# Minibinder design against a bacterial DUF1499 domain-containing protein

Target sequence: MSPVPTKLGVFFGYFKPCPDTPNCVSSQATRAGQKIDPISFAGVDRAIAYQVLSEVIAEMPRAEVLVSRIDYIHVEFRSFVFGFLDDTEFALNDTAGRIEVRSASRLGKGDGGTNRKRVEEIRTKFNAKINDLLKR

Starting binder sequence: QNYGVVYVRGKEIANAKFIFALLYGSEDKEDVKEVFLKYLKIDLSEEEAEEALDETIRMRENNQ

Computed backbone of the complex, before any changes:
């Protein structure tokens, strides 16, 4: 099992930059191939957004939460067949009403689009749960 | 890294090199489902088959 990369986390509002490989996406990246939208929770309390995000993660297979705080979550995902390890990080920015995200593979250069697909799956499930909570 | 074993639903079922060899050249989920059903007697869900296909593509990209 690959070791957890050093220097993951959020520092002064920023994740570790993506390396020059296609197996990393970040809402803070400037390269188009690595750029991904943050997850919005505008109009929703950050504590609620944190709870909903935590529920989404708990429903996903082969996810291990390594760090969980109201402002930062680090999840390790293990792939189904070959056991590839990916790290997905969330920084919940209360002022901006958005969750910055970074998702990157520990090894190799390509990921077949897995990190982007995983973040979009999480966004979809998160939005669905938020919408359910906001029903009248 | 590759771990040398494959786990399905938490159970060890085969070695990774063997599974990769069987999946090499798979182009869609139906190819992946057929391999798992024929050689491992496991009926993958659509989500499981999609994940396995993505992993096979990832293995080919990394030439490992």
């Amino acid at each position: 099992m690959s070791p957890v990369p050093t220097k993951l986390g959020v520092f002064f509002g920023y994740f570790k930059p993506c390396p020059d490989t296609p197996n990393c996406v970040s809402s803070q990246a400037t390269r188009a191939g690595q750029k991904i939208d943050p997850i919005s929770f505008a109009g929703v309390d950050r504590a609620i957004a944190y709870q909903v995000l935590s529920e989404v993660i708990a429903e996903m297979p082969r996810a291990e939460v390594l760090v969980s705080r109201i402002d930062y979550i680090h999840v390790e995902f293990r792939s189904f067949v070959f056991g590839f390890l990916d790290d997905t990080e969330f920084a919940l920015n209360d002022t901006a009403g958005r969750i910055e995200v970074r998702s990157a593979s520990r090894l190799g250069k390509g990921d077949g689009g897995t990190n982007r697909k995983r973040v979009e799956e999480i966004r979809t499930k998160f939005n669905a749960k938020i919408n359910d909570l906001l029903k009248r | 890294q590759n771990y040398g074993v494959v786990y399905v639903r938490g159970k060890e079922i085969a070695n990774a090199k063997f599974i990769f060899a069987l999946l090499y050249g798979s182009e869609d989920k139906e190819d992946v489902k057929e391999v798992f059903l024929k050689y491992l007697k496991i009926d993958l869900s659509e989500e499981e088959a999609e994940e396995a296909l993505d992993e096979t593509i990832r293995m080919r990209e990394n030439n490992q």

All structures and effects on binding described here are computed predictions, presumably reasonable but not measured.

## 1. E55W

The binder's E55, in helix 3, gives way to a bulky tryptophan. The starting design has no reliable placement on the target, so the glutamate has no known partners. The variant is a poorer predicted binder. Its placement is also uncertain, leaving no contacts to explain the loss.

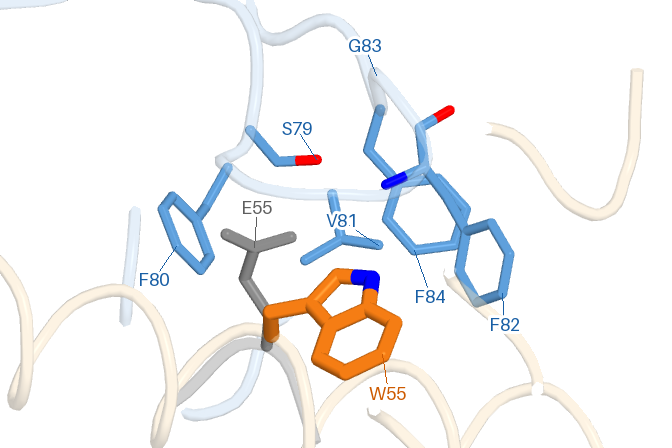
E55W near target residues S79 to F84, with the old side chain in gray, the new one in orange and the target in blue. Each close-up shows one of several predicted models, with close polar atoms joined by dashes; the description keeps to bonds found in a majority of the models.

## 2. E55F

The same glutamate becomes phenylalanine, a smaller aromatic residue. Predicted affinity is lower than for the starting design, and no dependable binding mode emerges. Together with E55W, this suggests that a large ring is a poor replacement for the acid.

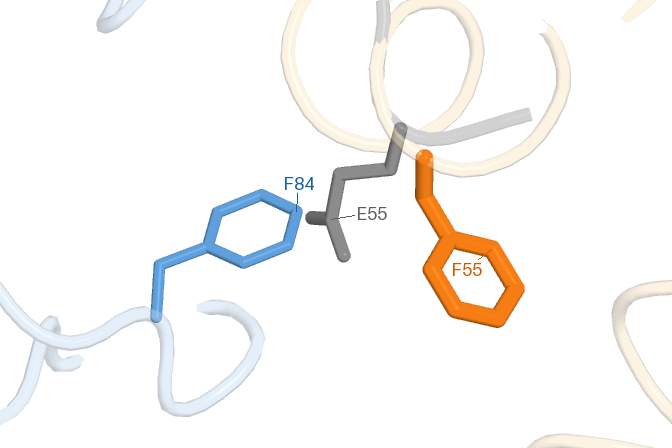
E55F near target F84, with the old binder laid onto the new pose.

## 3. R58Q

Binder R58, about a turn further along helix 3 and also without known partners, changes to neutral glutamine. This variant is a poorer predicted binder. The positive charge may matter, but the complex is too uncertain to show why.

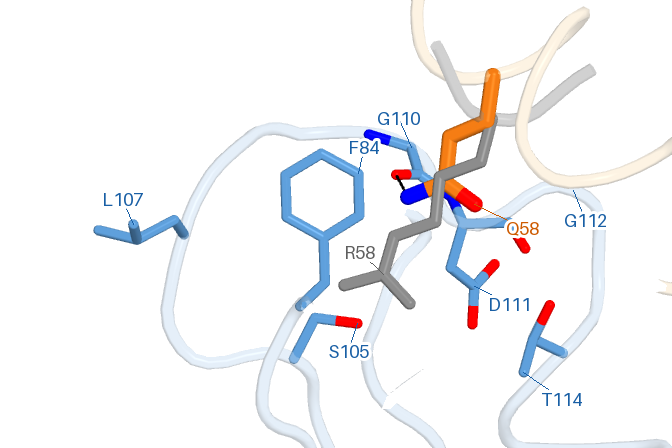
R58Q with nearby target residues including F84, S105, D111 and T114.

## 4. M59I

The flexible M59 in binder helix 3, whose contacts are likewise unknown, becomes a branched isoleucine. Predicted affinity is lower. With the binder still not settled on a site, the cause is unclear, and the starting design remains the parent sequence.

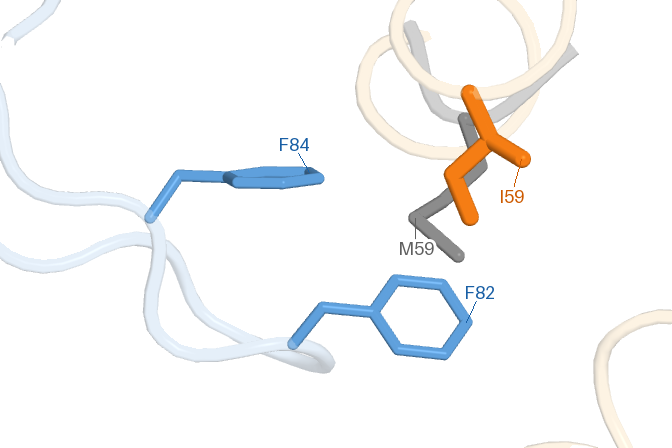
M59I beside target F82 and F84.

## 5. Y3F/E55D/R58K/E61I

Y3F removes a hydroxyl from a binder loop. In helix 3, E55D shortens an acid, R58K swaps one basic residue for another, and E61I replaces a charge with a hydrophobic group. None of the old residues has established contacts.

The variant is a better predicted binder and becomes the parent sequence. It now has a defined position on the target. Binder D55 hydrogen bonds to target S79 and to the backbone of V81 and F82, while also lying against those two residues. Binder K58 forms a salt bridge with target D86, hydrogen bonds to S105, and rests against F84 and D111. Binder I61 covers target G110, whereas F3 has no consistent partner.

A short carboxylate suits exposed backbone NH groups, which aromatic rings cannot satisfy in the same way, and lysine offers D86 a charge that glutamine lacks. This fits the earlier results, although no single mutation can be credited.

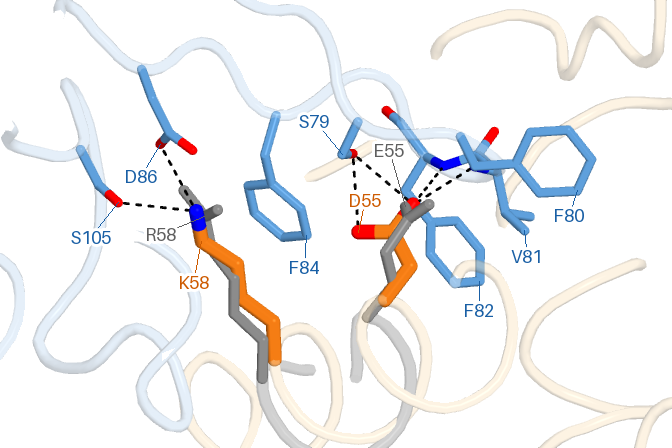
E55D and R58K with target S79, F80, V81, F82, F84, D86 and S105.

## 6. F20Y/L44I/E48D/E50D

In the parent sequence, F20 in helix 1 sits against target F82. Binder L44, in a loop, and E48, in helix 3, touch target F80, and binder E50 pairs with target K117. The mutations add a hydroxyl, move a branch point and shorten both acids.

Predicted affinity is lower. Y20, D48 and D50 keep their partners, but I44 no longer holds F80, and binder D54 loses its packing against target T114. Thinner coverage of F80 is a plausible cause, though the effects cannot be separated.

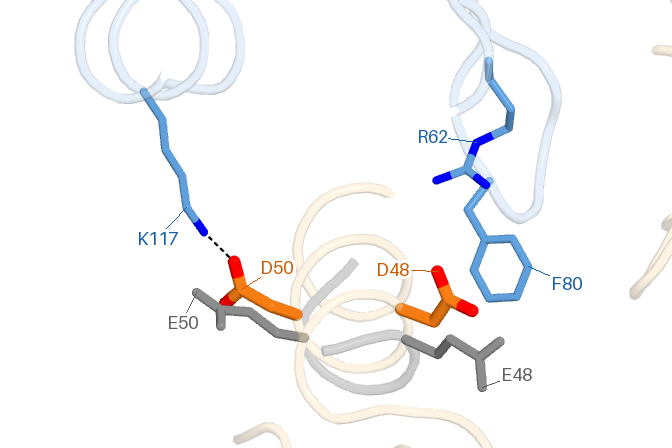
E48D and E50D with target R62, F80 and K117.

## 7. A16L

Binder A16, in helix 1, touches target F82 and is enlarged to leucine. The result is a poorer predicted binder. L16 makes no persistent target contact, and binder D54 again parts from target T114. The space beside the F82 ring probably suits a methyl group better than a longer side chain.

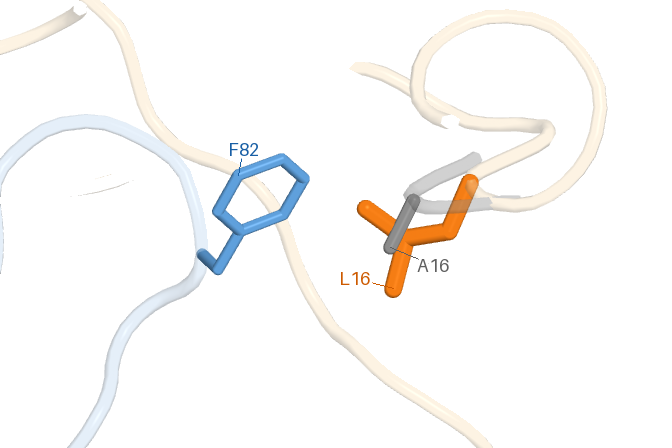
A16L beside target F82.

## 8. V6I/E51P/A52M/I61E

Binder V6, in strand 1, contacts target V81. In helix 3, E51 and A52 both lie against target F80, E51 also forms a salt bridge with target R62, and I61 rests on target G110. The variant enlarges positions 6 and 52, puts proline at 51 and restores glutamate at 61.

Predicted affinity is far lower, and the binder loses its defined placement. Proline removes the salt bridge and tends to disrupt helices, methionine may crowd F80, and glutamate puts a charge where a nonpolar group sat. Any of these could contribute.

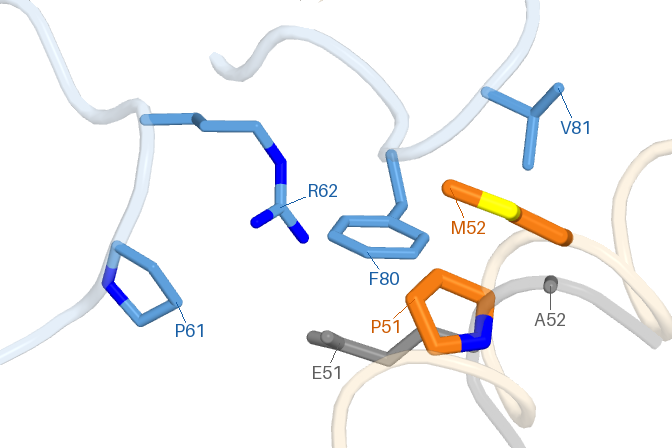
E51P and A52M with target P61, R62, F80 and V81, with the variant laid onto the earlier design's pose.

## 9. Y7F

Binder Y7, in strand 1, only grazes target F80 and V81, and the mutation removes its hydroxyl. Predicted affinity is essentially unchanged, so the parent sequence stays. F7 makes the same faint contacts, suggesting that the hydroxyl adds little. Binder D54 loses its packing on target T114 here too, so that loss alone is a weak explanation for the earlier declines.

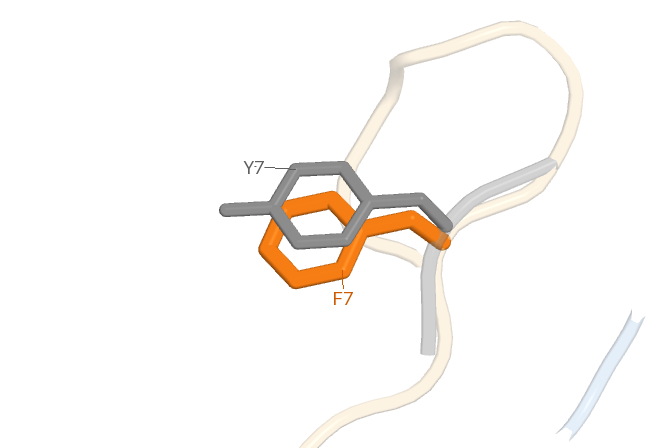
Y7F, with no target residue close enough to be drawn.

## 10. Y7F/F20L/L44N/M59S

Y7F now comes with three mutations at hydrophobic contacts. Binder F20, which touches target F82, shrinks to leucine. L44, against target F80, and M59, against target F82 and F84, become small polar residues.

This is a far poorer predicted binder, with no reliable position on the target. Since Y7F is neutral alone, the likely cause is the loss of nonpolar surface around the target's three phenylalanines.

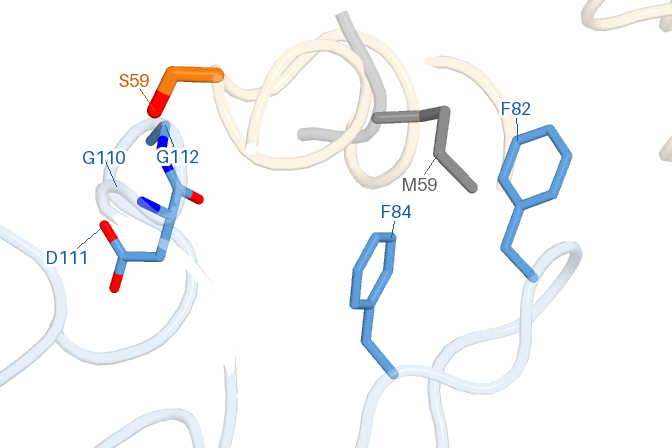
M59S with target F82, F84, G110, D111 and G112, with the variant laid onto the earlier design's pose.

## 11. Y24K

Binder Y24, in helix 1, has no regular contact with the target and is replaced by lysine. Predicted affinity is higher, and the variant becomes the parent sequence. K24 has no regular partner either, so the contacts do not explain the gain. An indirect effect on the binder's fold or charge is possible.

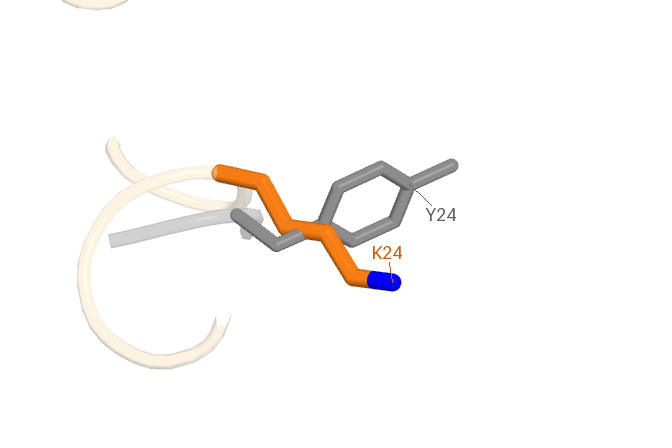
Y24K, with no target residue near enough to appear.

## 12. F20I/L23Q/F36L/I61V

Binder F20 and L23, in helix 1, both press on target F82. F36, in helix 2, brushes target V81, and I61 covers target G110. Three side chains become smaller, and L23 turns polar.

The variant is a far poorer predicted binder, and its placement becomes uncertain. Weakening two contacts with F82 at once may be responsible, but changes to the binder's core or at G110 could also matter.

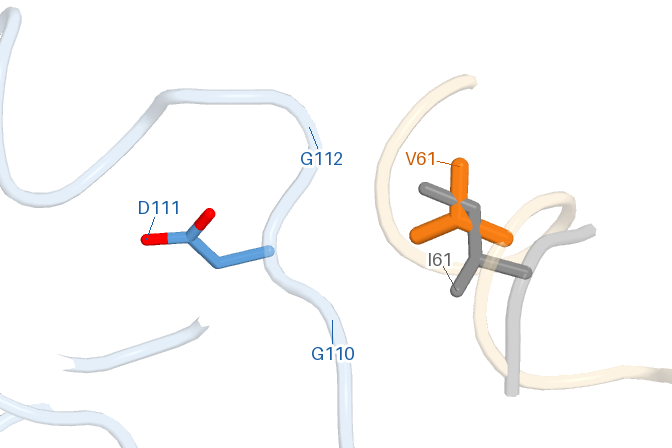
I61V with target G110, D111 and G112.

## 13. E12T

Binder E12, in strand 2, has no lasting target contact and changes to threonine, a residue common in strands. Predicted affinity stays about level, and the parent sequence is kept. T12 also lacks a partner, consistent with a position outside the interface.

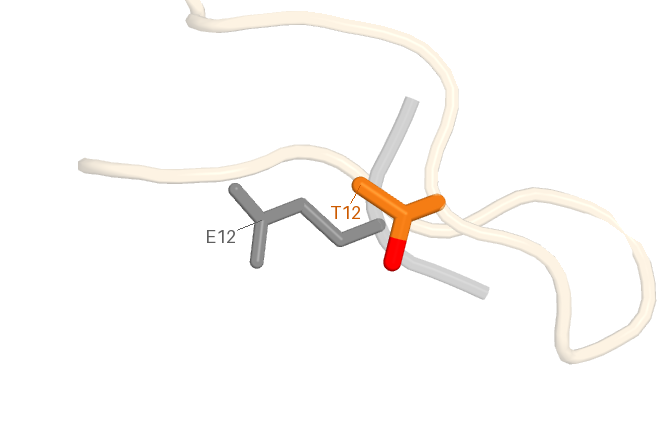
E12T, with no target residue within drawing range.

## 14. F20L

Here leucine replaces binder F20, against target F82, with no accompanying mutation. Predicted affinity is lower. L20 still touches F82, but binder F3, V6 and L23, which all contact it in the current parent sequence, no longer do. The phenylalanine seems to help organize the pocket around the target ring. The drop is smaller than for Y7F/F20L/L44N/M59S, hinting that L44N or M59S adds to that loss, although the parent sequences differ.

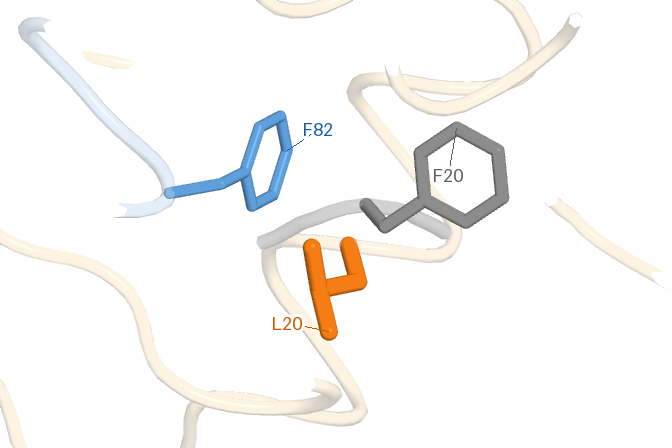
F20L beside target F82.

## 15. I61R

Binder I61, lying on target G110 near the end of helix 3, becomes a long, charged arginine. This variant is a far poorer predicted binder. R61 only skims target D111 and G112 and forms no salt bridge. Neighboring binder N62 loses both its contact with target G108 and its hydrogen bond to the G110 backbone, and binder D54 leaves target T114.

Glycine exposes a flat stretch of backbone, which isoleucine can probably cover closely enough to hold the helix end in place. The variants containing glutamate or valine here fit this reading, though they carry other mutations.

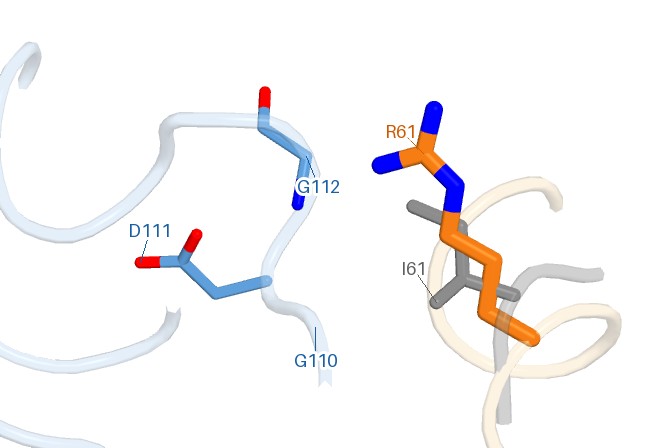
I61R with target G110, D111 and G112.

## 16. V8I

Binder V8, in strand 1, touches target F80, and isoleucine extends it by one carbon. Predicted affinity is far higher, and this variant becomes the parent sequence. I8 reaches both F80 and V81, and binder K58 gains packing against target T114. Meanwhile, binder Q1 releases target F84 and L107, and binder F3 leaves target F82. The extra carbon probably fills a gap while preserving the branching that strands favor, and the contacts lost at the N-terminus appear dispensable.

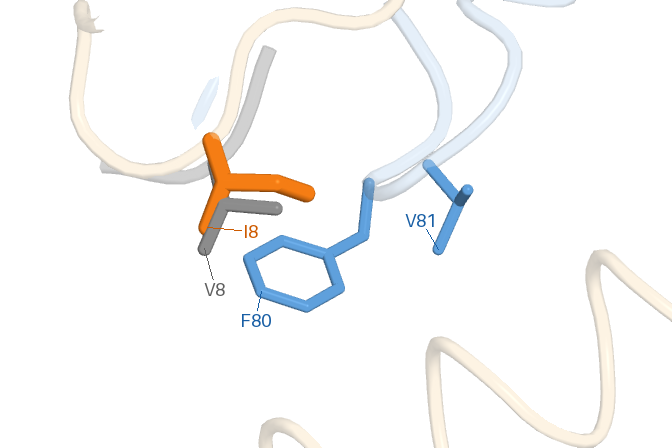
V8I with target F80 and V81.

## The final design and what the target favors

The best design carries Y3F/V8I/Y24K/E55D/R58K/E61I. It is a far better predicted binder than the starting design, with a confidently modelled interface.

Final binder sequence: QNFGVVYIRGKEIANAKFIFALLKGSEDKEDVKEVFLKYLKIDLSEEEAEEALDDTIKMRINNQ

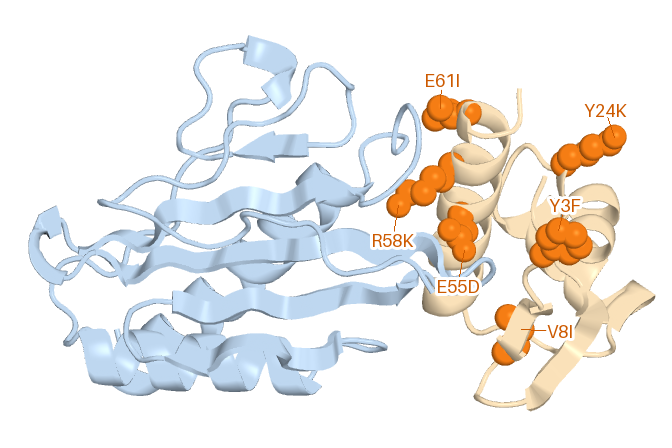
The final complex, with the target in pale blue, the binder in pale orange and side chains that differ from the start as orange spheres.

The predictions favor a close hydrophobic fit around the target's F80–V81–F82 loop and nearby F84. Binder I8, L44 and A52, along with E48 and E51, surround F80, while V6 and I8 cover V81. Target F82 sits among binder V6, A16, I19, F20, L23 and M59, and M59 also reaches F84. Size appears to matter, with isoleucine preferred at 8, alanine at 16 and phenylalanine at 20.

Helix 3 supplies the polar contacts. The predictions favor a short acid at binder position 55, facing target S79 and the V81 and F82 backbone. They also favor lysine at 58, which pairs with target D86 and, in the final design, hydrogen bonds to T114. Binder E50 and D54 pair with target K117, and binder E51 with target R62. At the helix end, binder I61 covers target G110, while N62 hydrogen bonds to the backbone of target K109 and G110. Binder E47 lies near the like-charged target E121, but no variant tests it.

The predictions disfavor aromatic residues at binder position 55, glutamine at 58, isoleucine at 59, leucine at 16 or 20, and arginine at 61. On the weaker evidence of combined mutations, they also argue against proline within helix 3 and polar replacements at 23, 44 and 59.